The target is an archaeal PFL domain-containing protein, and the sequence used may represent just one domain of it.

Target sequence: MKEEKPQIPREEEMIQKCIDPTTGRDITAEHINQRLKELEKLANNIIENAIEEFKNNPDKKRTVYEKNYWELHQKLGVGSIGPATAAAGPLMYFKMDELADNLEISREERIS

Its site was mostly helical: a stretch rich in alanine, glycine and proline ran into aromatic and methionine side chains, with charged residues and loops nearby. The binder was a 69-residue helical minibinder.

Starting sequence: SLRDKFKKFLKIFSKAIKKKSKKLLKELKEIYEEIKEEVEGDPDADPREYIGLFDSFILVKTVENIVNN

Modelled complex:
Amino acid sequence: MKEEKPQIPREEEMIQKCIDPTTGRDITAEHINQRLKELEKLANNIIENAIEEFKNNPDKKRTVYEKNYWELHQKLGVGSIGPATAAAGPLMYFKMDELADNLEISREERIS
Amino acid sequence: SLRDKFKKFLKIFSKAIKKKSKKLLKELKEIYEEIKEEVEGDPDADPREYIGLFDSFILVKTVENIVNN
């Protein structure tokens, strides 16, 4: 749950400038890259689990696809503002395609 | 493809922020412009493409801040 911070105007601008709005200190390159790595690992784990479920239940590919598509969307935190979370947009774009490809979901069947 | 461009963008972003490299920032901006032209030039672009473009802009500004400060 995100708590609002009442006293710093322009918190959105601070986040865009890599300034932690809670402390007023720089968010480091190491932190940003660590978060990117974590998001990619989370997406890959979801896709790997979906592949296994599809292998074990090939007649349920649509159900497996829809469940894991929305789990990717939710878990990557799409729509969050900030340098560490902004990687979710580009990452989601190709991880959603990767999910569909591995589950043999055609382009016409993809959730957009 | 647009998928390949977003993947390349993230790889260069990660290196640029780690190395604080002005050269990689320039490359990142070039890829961003390619993505922007492809997304904005497609009248049928879906919302994920625009989310990816907007977030990529934020990431470019992040690298600019880190490299230049």

All structures and outcomes here were computed, and none was tested by experiment.

## Design 1: S14D+S56A

According to the prediction, S14D+S56A made the binder worse at holding the target. It added a charge to binder helix 1 and removed a hydroxyl from helix 3. Neither this design nor its parent, the starting sequence, could be placed reliably on the target, so contacts offered no explanation.

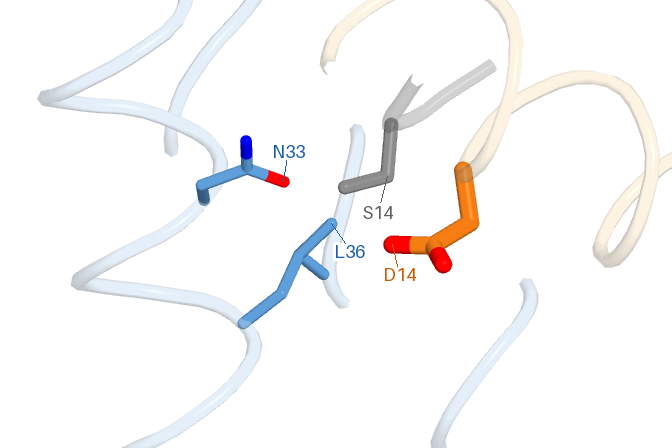
S14D near target N33 and L36, with the old side chain gray, the new one orange and target residues blue. The close-ups each come from a single predicted structure, whose polar contacts are dashed; the discussion ignores those that don't recur across predictions.

## Design 2: R3V

With R3V, modelled binding stayed about the same. Trading arginine for a small branched residue early in helix 1 left the binding position unresolved, and the change was not kept.

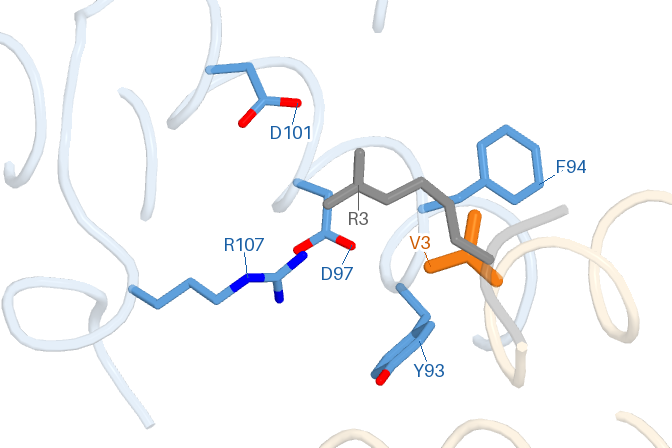
R3V with target Y93, F94, D97, D101 and R107.

## Design 3: D44K

The predicted effect of D44K on affinity was beneficial. The binder now took a defined position, although its new loop lysine only grazed target R107 and I111. The charge reversal may have acted through loop shape or longer-range electrostatics, since direct contacts explained little. This design became the parent.

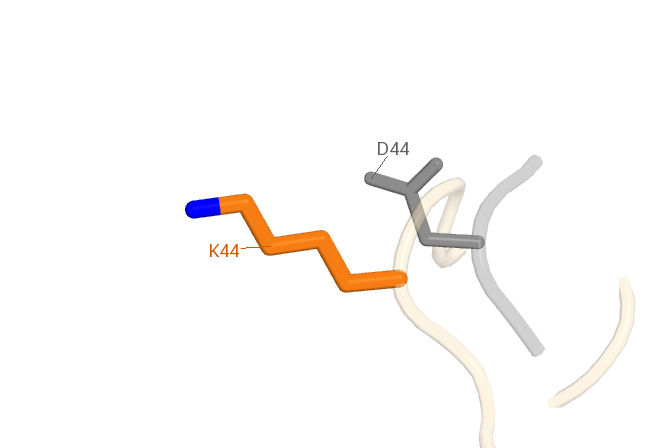
D44K, with no target residue close enough to be drawn.

## Design 4: L10K

The L10K variant was expected to bind far more weakly than the parent. In helix 1, L10 had rested against target P90, L91 and F94; with lysine, no reliable placement remained. Burying a charge in that nonpolar patch was probably costly.

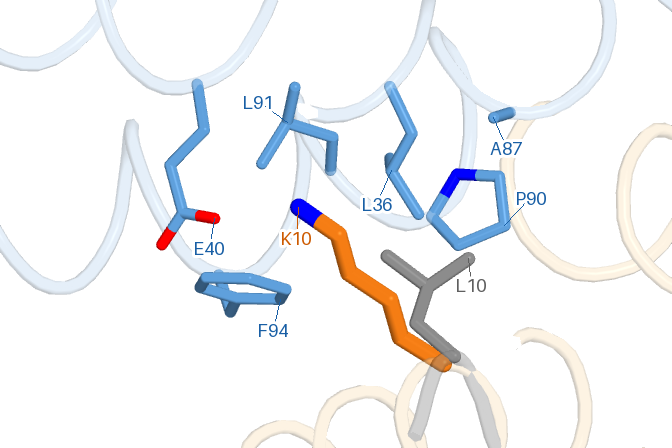
L10K laid onto the parent's pose, with target residues including P90, L91 and F94.

## Design 5: D55Q

By the prediction, D55Q loosened the binder's hold. In helix 3, D55 had sat against target A86 and G89 and hydrogen-bonded to the G89 backbone. Glutamine left the docking uncertain, perhaps because its geometry suited that backbone less well.

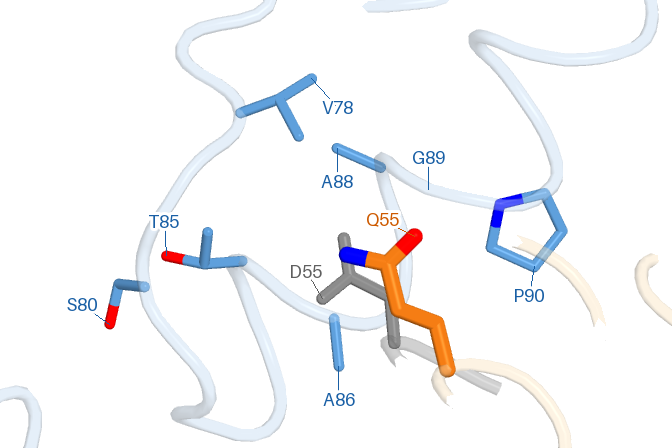
D55Q beside target V78, S80, A86, G89 and P90.

## Design 6: L10Y+R48Y

Taking on L10Y+R48Y brought a large loss of predicted binding. The parent's L10 had occupied the nonpolar patch, while R48 in helix 3 had lain against target Y69 and M96, hydrogen-bonding to Y69. The variant had no dependable placement. Either ring may have been too bulky, but their effects were not separated.

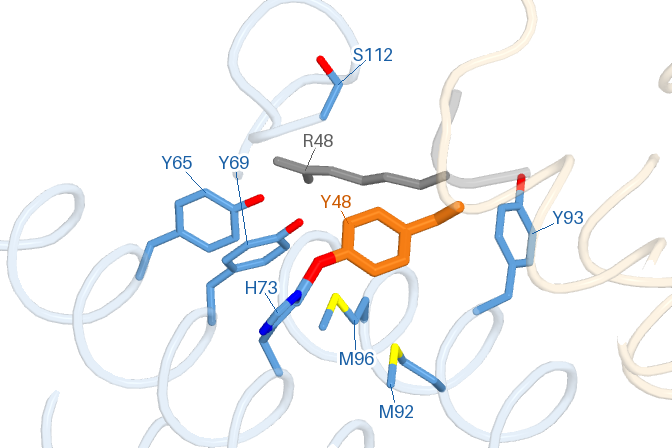
R48Y among target Y69, M92, Y93 and M96.

## Design 7: R48L

The computed effect of R48L on affinity was strongly beneficial. Leucine gave up the hydrogen bond to target Y69 but kept contact with Y69 and M96 and added M92 and Y93. This aromatic and methionine pocket apparently preferred a compact hydrophobe to a charge.

Elsewhere, binder R3 gained a hydrogen bond to the target D97 backbone, L10 reached target A87, and D46 formed a salt bridge with target R110, while E49 lost its hydrogen bond to target Y93. The new parent carried D44K+R48L.

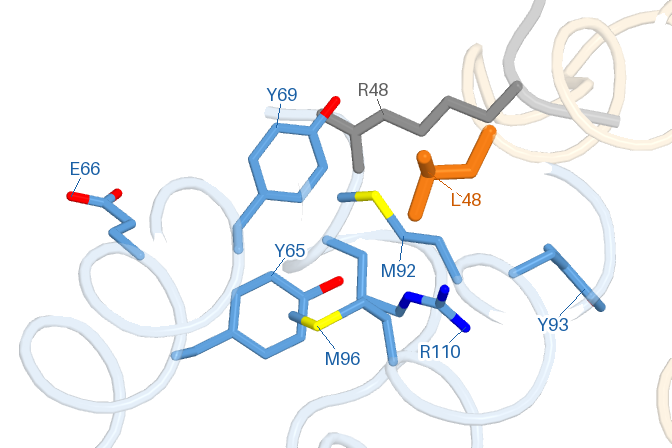
R48L surrounded by target Y69, M92, Y93 and M96.

## Design 8: I12V+D55E

Compared with the parent, I12V+D55E was expected to bind much more weakly. Binder position 12 made no lasting target contact in either form. E55 kept the aspartate's contacts and added hydrogen bonds to the backbone of target G79 and S80. Despite further gains elsewhere, binder L48 lost target Y69 and binder D46 lost its salt bridge. The longer acid may have shifted the binder, though a cost from valine could not be excluded.

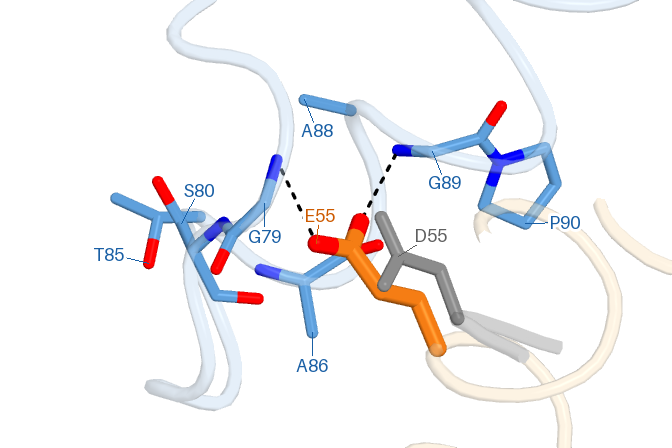
D55E with target G79, S80, A86 and G89.

## Design 9: F13L+K20H

The prediction had F13L+K20H holding the target less well. In helix 1, F13 had leaned on target I32, which leucine did not consistently reach. The binder's loop residue K20 had formed a salt bridge with target D26, whereas histidine merely brushed A29. Either loss could have accounted for the decline.

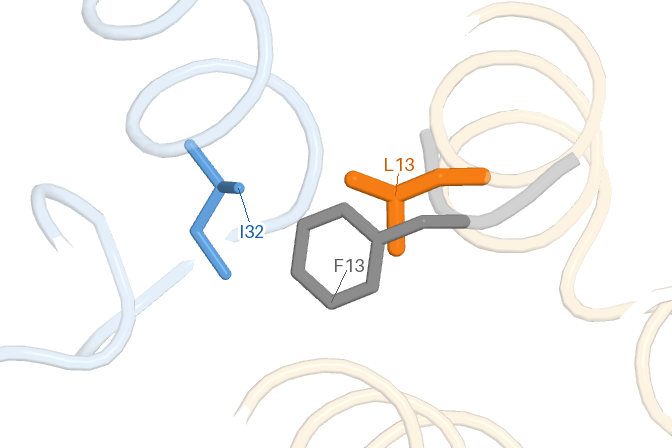
F13L next to target I32.

## Design 10: K7N+E49F

With K7N+E49F, the result was a steep fall in modelled binding. Binder position 7 still touched target F94. At binder position 49, phenylalanine stayed against target Y93 and R107 but could not replace the salt bridge to R107. That was a plausible cause, although the paired change prevented firm attribution.

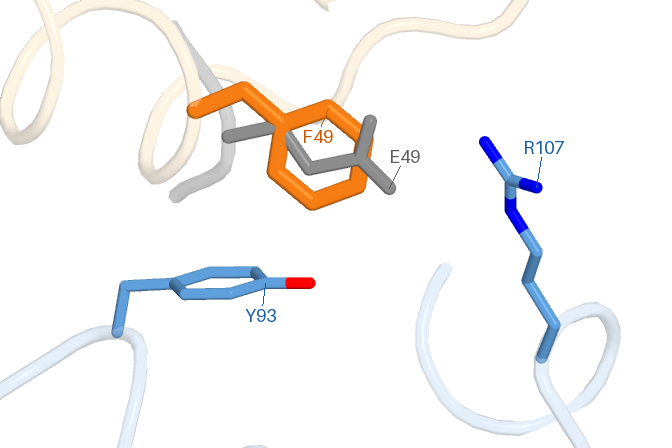
E49F with target Y93 and R107.

## Design 11: G52Y+D55N

The predicted effect of G52Y+D55N on affinity was severely detrimental. Binder G52 had skimmed target G89 and P90, close to the backbone hydrogen bond made by binder D55, and the variant could not be docked with confidence. Tyrosine probably lacked room there, though asparagine may also have contributed.

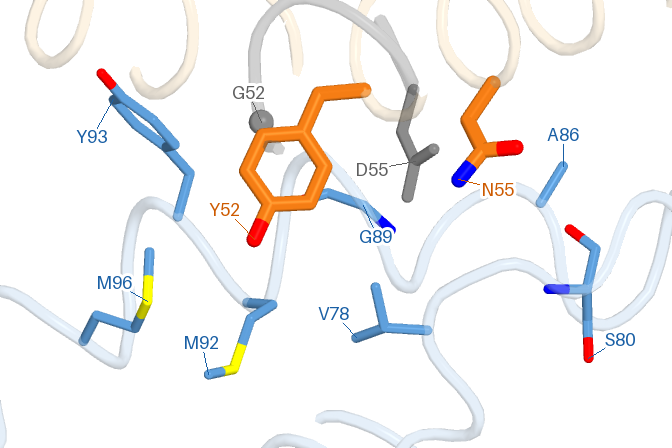
G52Y+D55N facing target A86, G89, M92 and Y93.

## Design 12: L48F

Far weaker binding than the parent's was expected of L48F. Phenylalanine met the same target residues as leucine, Y69, M92, Y93 and M96, and only the contact between binder R3 and target E98 disappeared. The contacts did not explain so large a drop; the rigid ring may have fitted the pocket poorly.

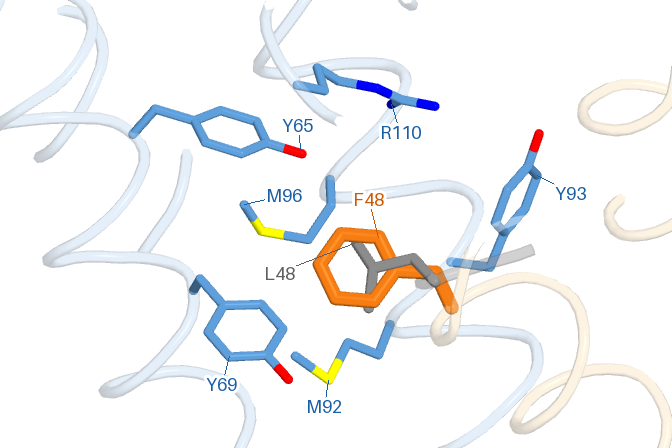
L48F among target Y69, M92, Y93 and M96.

## Design 13: R3A+D46Q

According to the prediction, R3A+D46Q made the binder far better at holding the target. Binder R3 had formed salt bridges with target D97 and D101; alanine gave these up and lay against Y93, F94 and D97. In the binder's loop, Q46 replaced the salt bridge to target R110 with glancing contacts.

Meanwhile, binder P47 met target S112, I51 met target V78, and E49 regained its hydrogen bond to target Y93. Helix 3 may have seated better, but neither change could be credited alone. Both were carried into the new parent.

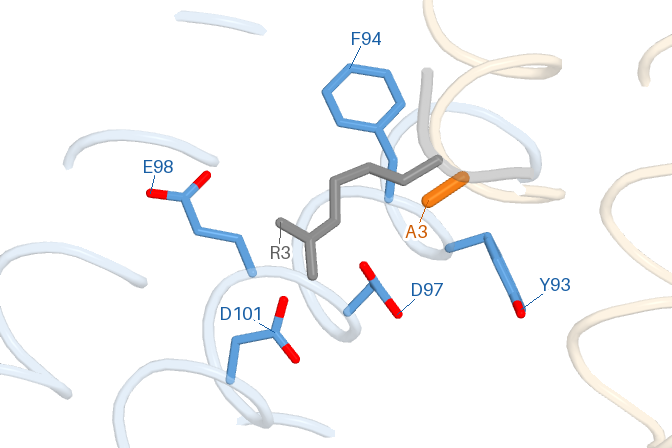
R3A with target Y93, F94, D97, E98 and D101.

## Design 14: G52P+F54K

Adding G52P+F54K led to a loss of computed binding. Proline pressed on target G89 and Y93, where glycine had made only light contact with G89 and P90, and lysine lost F54's faint touch on target I81. The salt bridge from binder D42 to target R107 also went. Proline may have distorted helix 3, but it was not tested alone.

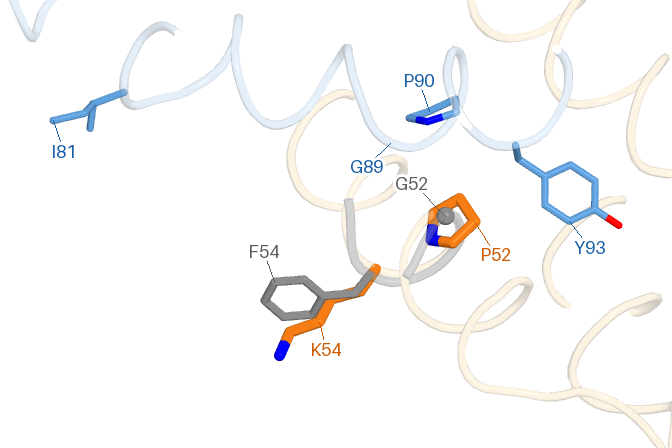
G52P+F54K with target I81, G89, P90 and Y93.

## Design 15: T62I

No appreciable effect on affinity was expected from T62I. Both side chains rested on target P83 from late in helix 3, suggesting that the hydroxyl was dispensable. Binder L10 lost contact with target F94, and the parent was retained.

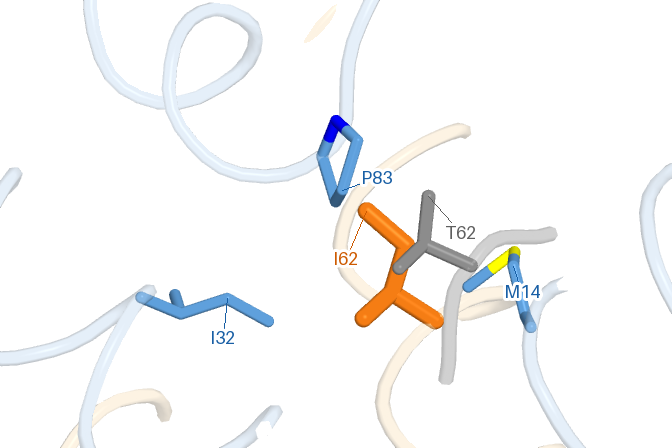
T62I near target M14, I32 and P83.

## Design 16: E49W

The E49W variant was expected to bind far less tightly than the parent. Glutamate had lain against target Y93, hydrogen-bonded to it and paired with target R107. Tryptophan left no trustworthy placement, probably because a large neutral ring could not fill that polar role, as E49F had also hinted.

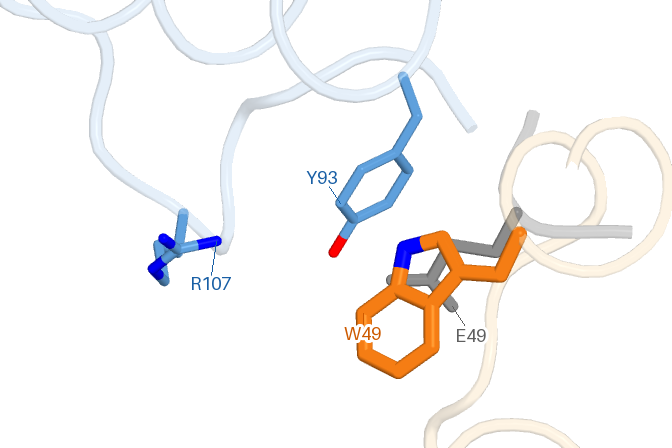
E49W beside target Y93 and R107.

## Design 17: D55H

In the prediction, D55H left the binder's hold about unchanged. Histidine kept the hydrogen bond to the target G89 backbone and added others to the backbones of V78 and A86. Binder I58 gained target I81, while I66 lost target T28. A negative charge therefore seemed unnecessary at position 55, but the extra bonds brought no net benefit, and aspartate stayed.

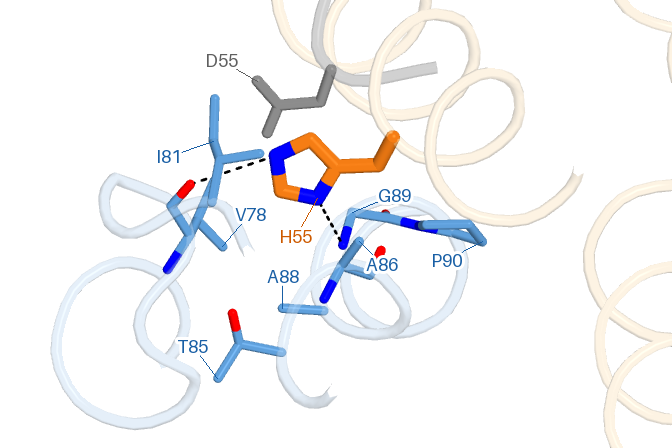
D55H with target V78, A86, G89 and P90.

## Design 18: G52A

Introducing G52A produced essentially no change in modelled binding. The methyl group made firmer contact with target P90, while binder D55 lost P90 and binder I51 lost target V78. Gains and losses may have cancelled, and glycine was kept.

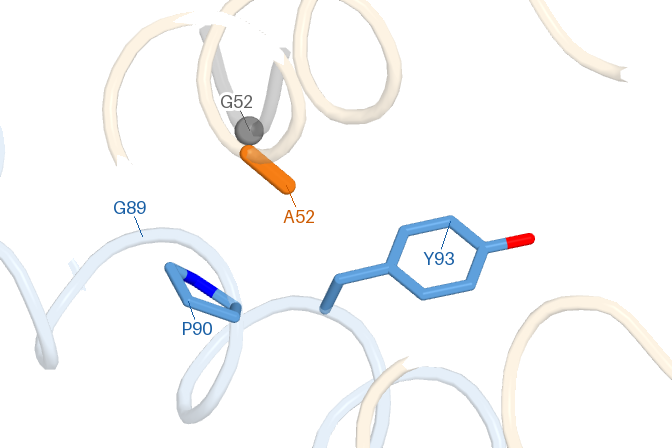
G52A facing target G89, P90 and Y93.

## Design 19: L59Y

The computed effect of L59Y on affinity was strongly detrimental. In helix 3, leucine had covered target A86 and A87. Tyrosine kept A86 and hydrogen-bonded to the A87 backbone, but neither it nor binder L10 retained close packing against A87. The polar bond was probably a poor exchange for a snug nonpolar fit.

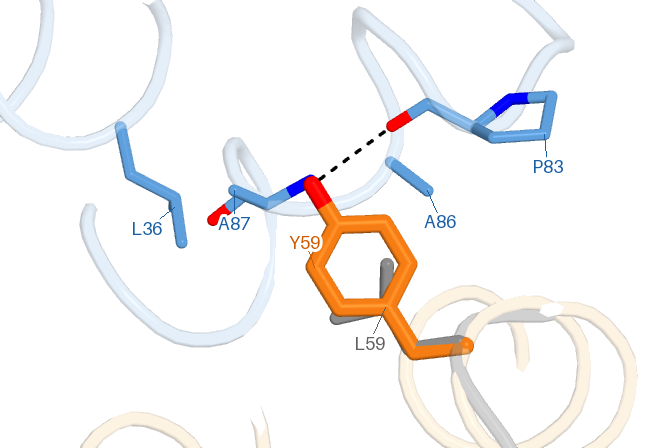
L59Y, with the parent laid onto the new pose, near target L36, P83, A86 and A87.

## What the target wanted

The best design overall was design 13, carrying R3A+D44K+D46Q+R48L. It was predicted to bind far better than the start, with a confidently modelled interface.

Final sequence: SLADKFKKFLKIFSKAIKKKSKKLLKELKEIYEEIKEEVEGDPKAQPLEYIGLFDSFILVKTVENIVNN

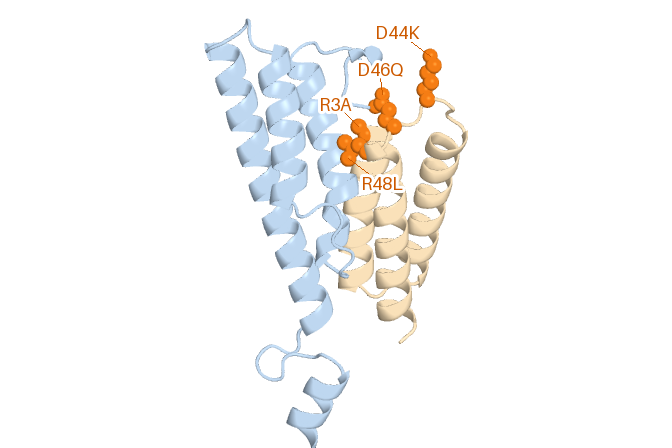
The final complex, with the target pale blue, the binder pale orange and side chains that differ from the start as orange spheres.

The predictions favored an interface carried by binder helices 1 and 3, with leucine at position 48 in the target's Y69, M92, Y93 and M96 pocket, at 10 against target P90, L91 and F94, and at 59 over target A86 and A87. They favored glutamate at binder position 49 for target Y93 and R107, aspartate or histidine at 55 for the target G89 backbone, and glycine or alanine at 52. Lysine at 44 helped despite little contact. Support for binder A3 with Q46, and for retaining F13 and K20, came only from paired changes.

The predictions disfavored lysine at binder position 10, glutamine at 55, and aromatic replacements at 48, 49 and 59; tyrosine at 10 or 52 and proline at 52 were suspect from paired changes. Extra hydrogen bonds and salt bridges did not reliably improve predicted binding, which appeared to depend more on each side chain fitting its part of the surface.